# Shaping a minibinder against a Soybean chlorotic mottle virus protein

The surface covered by this binder is a patch of strands and loops on uncharacterized protein 7 of Soybean chlorotic mottle virus. It mixes hydrophobic side chains with charged ones and with accessible backbone groups.

Target sequence: MNSDSVICLASLSNYCQYHILGIINNRIVPILIDTGASWSHISASFLKTHQIKNCEEKSVRRFDGTTKKLNKKTLIEIDLSGIQNVKLELYVDEEPNKILLGTDFLENFYFKIESDCLFLNQNQHPRFKLHEDKIFEIIQDLTIPNGI

Starting minibinder, 85 residues: QKLTKEEIEELKRIFNEALEKIDKVEDPREAVKIINKGALEVIEVLRKGGKAGLISEISSEKGIDLAEIFNGKNVNGFEELLELQ

Folding the sequences together gives this model.
């Protein structure tokens, strides 16, 4: 077993889901920051139909080592932690409830990950460790204030 | 590591102020700002006390998340955080 295979397998077995809170289409959303992903992508479920455009196919390597061809993109504004607003192109994925910012996004910053926060240049973003089974609950609690 | 009495009182103040504000907010942008400000204030209290990273450790160990606490959905989680001394 080569060292690259061992590293990939260990990454898959140790899910560390650090999120920042963002806002997309006036909805509070958890955003995964993933240094292992080359391309940012977003589930279609977070987008309005008119925000989705066709594009040339891109083979996207996901953090689990699988490759998926994506042929849709979006250009949207994303609020990061209420601190920074960015306009970013993301590939659109059919996998539900995922918003992932990869190295294509991170390369625009001097970034640093500390125990409880992420720095993007001088901006400090608190990090929230979210379990996957709670992500829907948090989204619903923050975007539907009176239990509708 | 144990929280001092002063740290506990400051954390209670931060939590109560955030909850009072979040109860009055209808705009998701303002809610995120309140939650993140509260979280940053907690992080700074712990950093000054030499306890950086304590919240992340507690969140991982107990499944308690600051976003749930500051949104008022886990009041018991805040009390558990204070009692992990």
């Amino acid at each position: 077993m080569n060292s690259d295979s061992v590293i990939c397998l260990a990454s898959l077995s140790n899910y560390c889901q650090y999120h920042i809170l963002g806002i997309i289409n006036n909805r509070i959303v958890p955003i995964l920051i993933d240094t292992g992903a080359s391309w940012s992508h977003i589930s279609a479920s977070f987008l309005k139909t008119h925000q989705i455009k066709n594009c040339e196919e891109k083979s996207v390597r996901r953090f689990d080592g699988t490759t998926k061809k994506l042929n849709k993109k979006t250009l949207i504004e994303i609020d990061l932690s209420g601190i920074q607003n960015v306009k970013l192109e993301l590939y659109v994925d059919e996998e539900p409830n995922k918003i992932l910012l990869g190295t294509d996004f991170l390369e625009n910053f001097y970034f640093k990950i500390e125990s409880d926060c992420l720095f993007l240049n001088q901006n400090q973003h608190p990090r929230f460790k979210l379990h996957e089974d709670k992500i829907f609950e948090i989204i619903q609690d923050l975007t539907i204030p009176n239990g509708i | 590591q144990k929280l001092t009495k002063e740290e506990i009182e400051e954390l209670k103040r931060i939590f109560n102020e955030a909850l009072e504000k979040i109860d009055k907010v209808e705009d998701p942008r303002e809610a995120v700002k309140i939650i993140n400000k509260g979280a940053l204030e907690v992080i700074e209290v712990l950093r000054k006390g030499g306890k950086a990273g304590l919240i992340s450790e507690i969140s991982s160990e107990k499944g308690i998340d600051l976003a749930e606490i500051f949104n008022g959905k886990n009041v018991n989680g805040f009390e558990e955080l204070l009692e992990l001394q």

At the outset, binder helix 2 lies across target I23, I28, S81 and P126, while helix 3 meets target F128, K129 and K134. All structures and changes in binding described here come from computation, not experiment. Each candidate is made from, and compared with, the best design so far, called the parent sequence.

## 1. R29Y and L66E

In the binder, R29 of helix 2 rests against target I23, and L66 of helix 3 against target F128. With R29Y and L66E together, the candidate ranks slightly lower and is set aside.

Y29 touches target I23 and D79, but E66 only grazes target R127, F128 and K129. Trading a hydrophobic contact for a charge may be costly, although the mutations are not separated here.

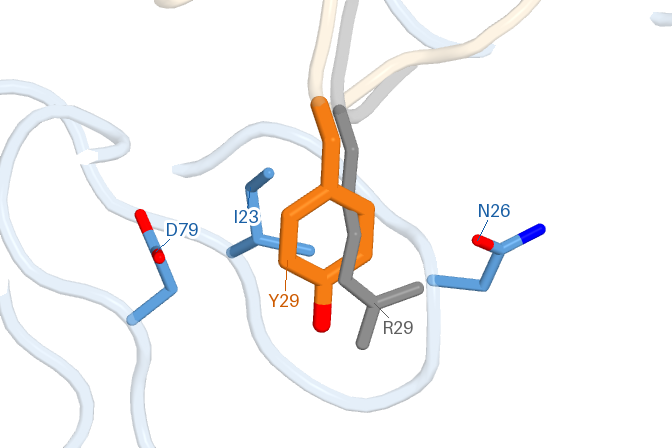
R29Y near target I23, N26 and D79, with the old side chain gray, the new one orange and target residues blue. These views use one predicted model apiece and draw its polar contacts as dashes; the text follows the consensus of the predictions, so the two can differ.

## 2. G63V

Binder G63, in helix 3, has no side chain and hydrogen-bonds through its backbone to target K134. G63V ranks far higher and becomes the parent sequence.

The valine sits against target L21 and F128, and the binder shifts, bringing its I64 onto target L130. A branched hydrocarbon side chain probably fills hydrophobic space that glycine leaves empty. Replacing flexible glycine may also steady the helix.

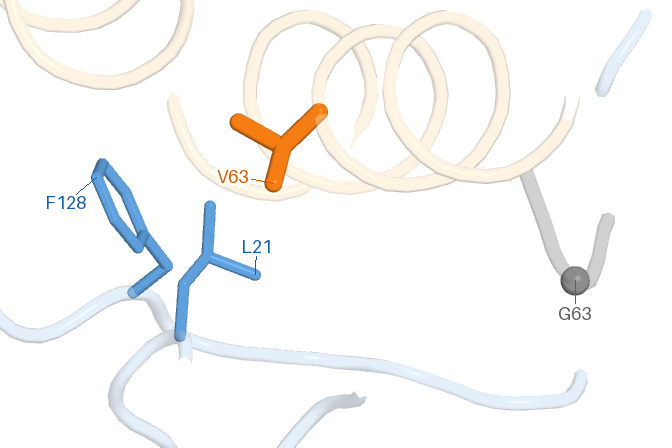
G63V with target L21 and F128, the old binder laid onto the new pose.

## 3. K62Y and N71Q

Both mutations fall in binder helix 3. K62 has no lasting contact with the target, whereas N71 touches target R27 and I28 and hydrogen-bonds to the I28 backbone. The pair ranks slightly higher, and both are carried forward.

The binder shifts again. Q71 keeps the backbone bond and touches target I28 and L142, while Y62 finds no steady partner. Glutamine's extra reach is a plausible cause, but this candidate alone cannot assign the credit.

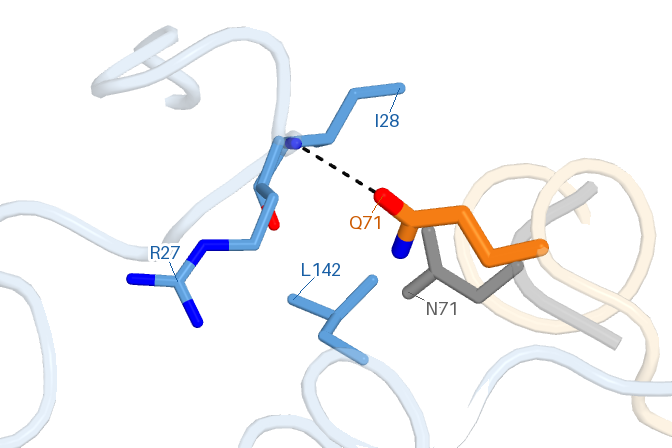
N71Q with target R27, I28 and L142, the old binder superimposed on the new pose.

## 4. Q71N

Q71N shortens the binder residue that spans target I28 and L142, leaving Y62 in place. This reversal ranks lower, so glutamine stays.

N71 touches target L142 but loses both the packing and the hydrogen bond at I28. Glutamine is therefore preferred to asparagine in this background, though the lost contacts need not be the reason.

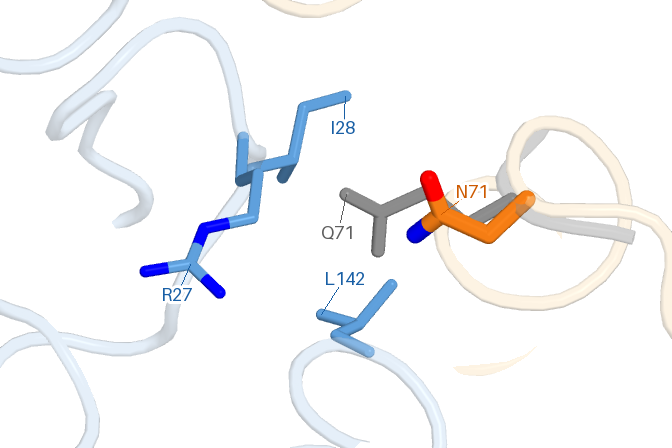
Q71N beside target R27, I28 and L142.

## 5. A31V

A31V enlarges a residue of binder helix 2 that only brushes target I28. The ranking hardly moves, and the parent sequence keeps alanine.

V31 now presses against target I28, but the binder shifts and gives up other contacts, including that of its V32 with target L21. Gains and losses appear to cancel.

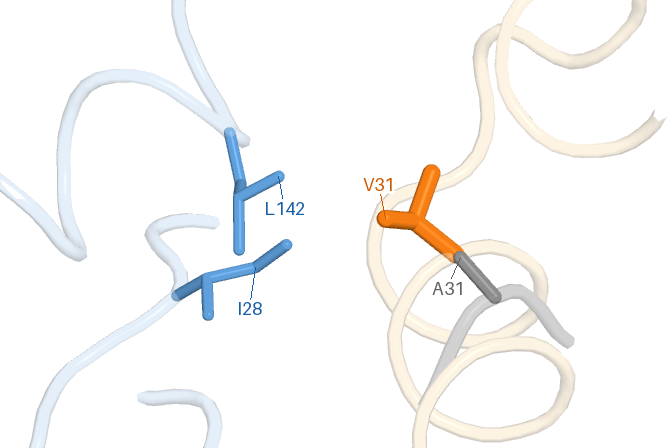
A31V with target I28 and L142.

## 6. K73Y

K73, in a binder loop, forms a salt bridge with target D141. The K73Y candidate ranks about level with the parent sequence and is not kept.

The tyrosine lies against target E137, I138 and L142 and hydrogen-bonds to the E137 backbone. These gains may merely offset the loss of the lysine's salt bridge and of another between binder R29 and target D79.

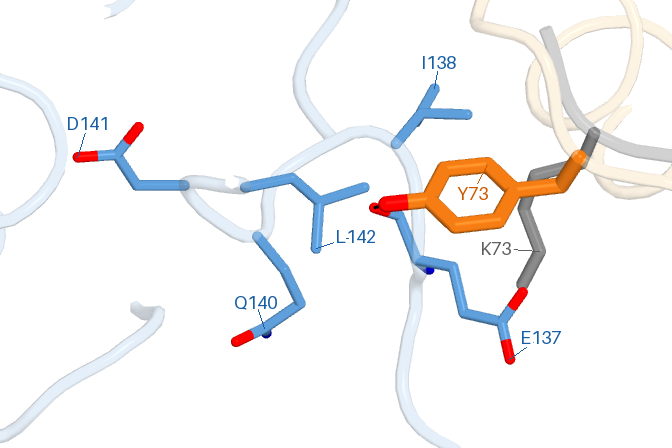
K73Y among target E137, I138, Q140, D141 and L142.

## 7. A39H

Binder A39, in helix 2, touches target P126 with its small side chain. A39H ranks slightly higher and joins the parent sequence.

Histidine retains the contact with target P126, extends to R127 and hydrogen-bonds to the R127 backbone. Its flat, polar ring probably suits a spot that offers both a proline to lean on and an available backbone group.

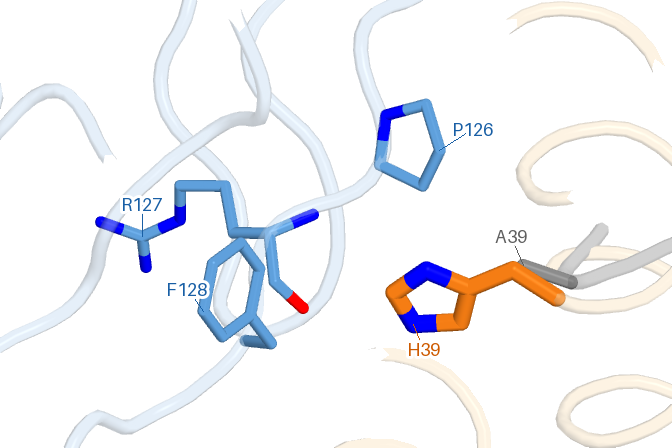
A39H beside target P126, R127 and F128.

## 8. I55H

I55H places a polar ring in binder helix 3, where isoleucine scarcely reaches target D116. The rank is essentially unchanged, so I55 remains.

H55 hydrogen-bonds to target D116, but binder R47 loses its salt bridge to the same aspartate. One polar partner seems simply to replace another.

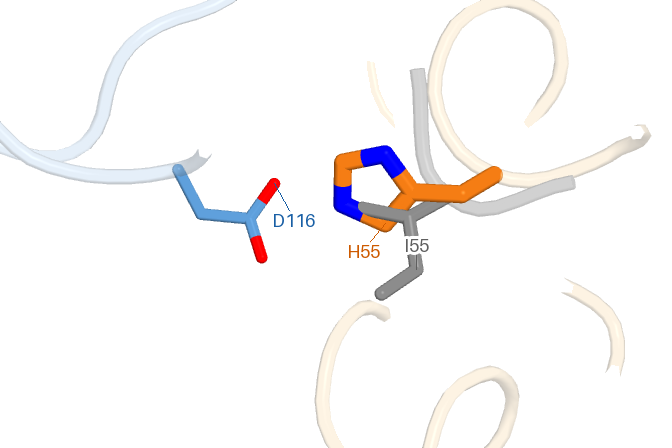
I55H with target D116.

## 9. I64T

In binder helix 3, I64 nestles against target F128 and L130. With I64T, the candidate ranks about the same and is dropped.

The smaller, more polar threonine still touches target F128 and exchanges L130 for F136. Keeping the F128 contact may be why the mutation is tolerated.

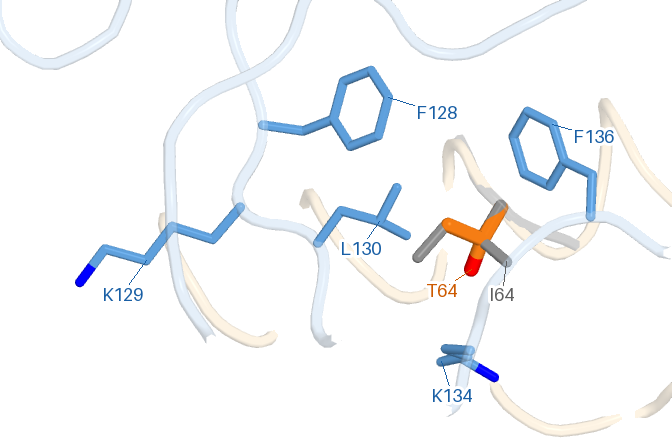
I64T with target F128, K129, L130, K134 and F136.

## 10. Q71L

Q71L removes the amide of binder Q71, which touches target I28 and bonds to its backbone. The candidate ranks neither clearly higher nor lower, and the parent sequence stands.

Leucine contacts target I138 and Q140 instead. This new packing may compensate, and the I28 hydrogen bond is evidently dispensable in the model.

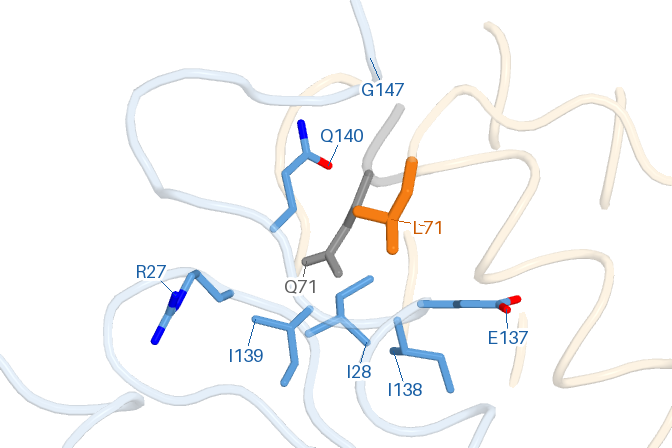
Q71L with target residues including R27, I28, I138 and Q140.

## 11. P28N and K33T

In binder helix 2, P28 touches target I23, N26 and I28, and K33 touches target G82. Combining P28N with K33T leaves the rank much as it is, and neither is adopted.

N28 stays against target I23 and I28 and adds hydrogen bonds to N26, while T33 only skims target S81. The new bonds may do little more than replace bonds to water, or the mutations may offset each other.

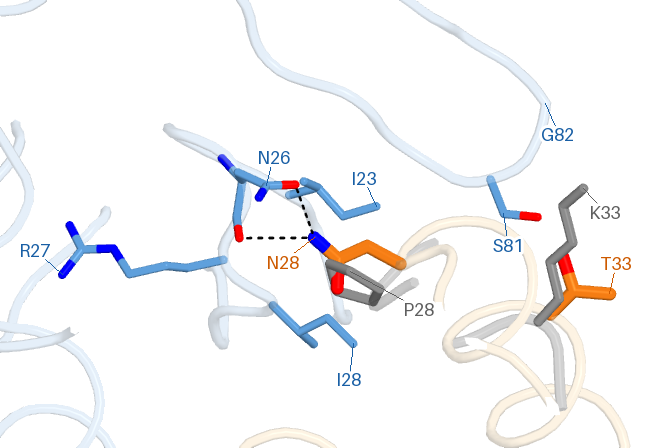
P28N and K33T with target I23, N26, R27, I28, S81 and G82.

## 12. R29Y

R29Y now appears alone, in a parent sequence whose R29 touches target I23 and G82 and forms a salt bridge with D79. It ranks lower, and arginine is retained.

Tyrosine reaches target I23 and D79 but cannot balance the aspartate's charge, and binder P28 and V32 lose contact with target I23 and L21, respectively. The combined loss probably matters, since candidates 6 and 10 give up the salt bridge without falling in rank.

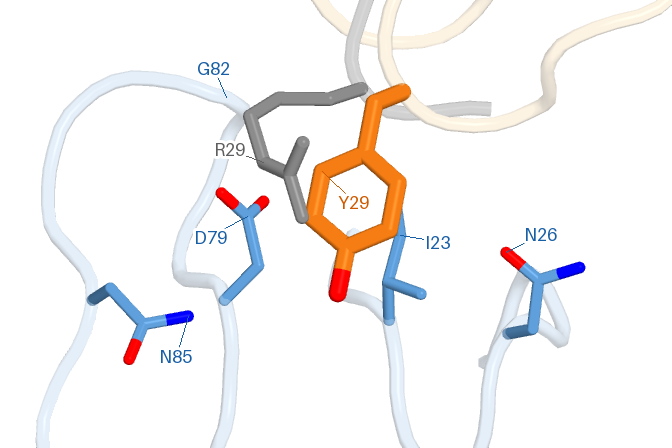
R29Y with target I23, N26, D79, G82 and N85.

## 13. N74P and E80K

N74P alters a binder loop and E80K reverses a charge in helix 4, both at positions without persistent target contacts. The result is a near tie, and the parent sequence is unchanged.

Neither new residue engages the target steadily, which probably explains the lack of effect.

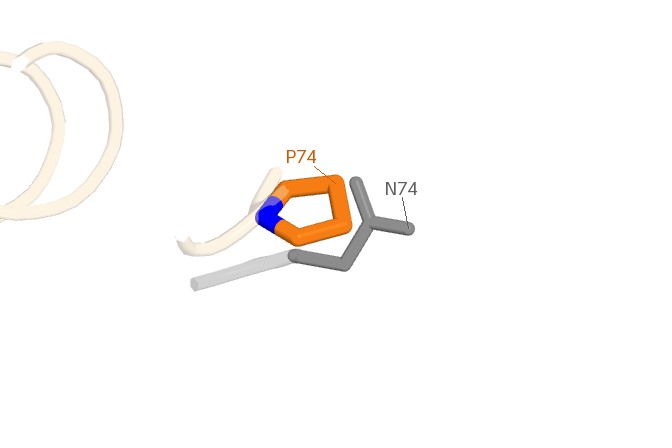
N74P, with no target residue close enough to be drawn.

## 14. Q71S

Q71S puts a short hydroxyl side chain where the binder's glutamine touches and hydrogen-bonds to target I28. It ranks on a par with the parent sequence, which keeps Q71.

Serine leaves target I28 and touches L142, much as asparagine does in candidate 4. The contacts do not explain why only asparagine ranks lower.

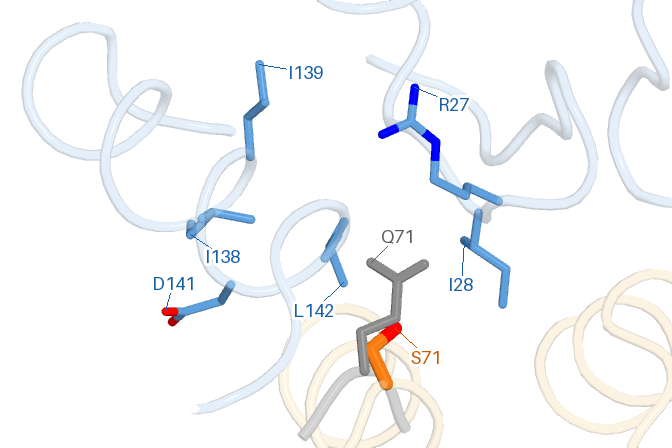
Q71S with target R27, I28, I138, I139, D141 and L142.

## What the target wants from a binder

The best design carries A39H, K62Y, G63V and N71Q. It ranks far higher than the start, and its interface is predicted with confidence.

Final sequence: QKLTKEEIEELKRIFNEALEKIDKVEDPREAVKIINKGHLEVIEVLRKGGKAGLISEISSEYVIDLAEIFQGKNVNGFEELLELQ

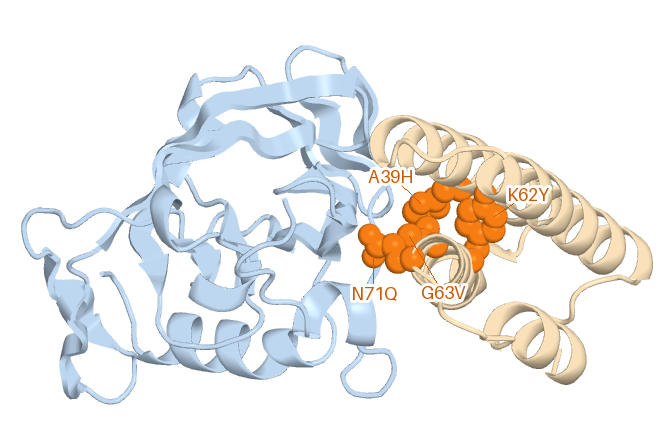
The final complex, with the target pale blue, the binder pale orange and side chains that differ from the start shown as orange spheres.

Above all, the predictions favor a compact hydrophobic side chain at binder position 63, where valine meets target L21 and F128. Binder P28, V32, I35, I64 and F70 extend this nonpolar cover across target L21, I23, I28, F128 and L130, although threonine is tolerated at 64.

Around that core, the predictions modestly favor histidine at binder position 39, perhaps for its packing against target P126 and R127, since its backbone bond disappears in several candidates of similar rank. They prefer arginine to tyrosine at position 29, facing target I23 and D79. At position 71, glutamine, leucine and serine fare about equally.

The choices to avoid, by these predictions, are glycine at 63, tyrosine at 29 and asparagine at 71. Additional contacts from binder positions 31, 55 and 73 come with losses elsewhere and bring no clear gain in predicted binding, so each mutation is best judged across the whole interface.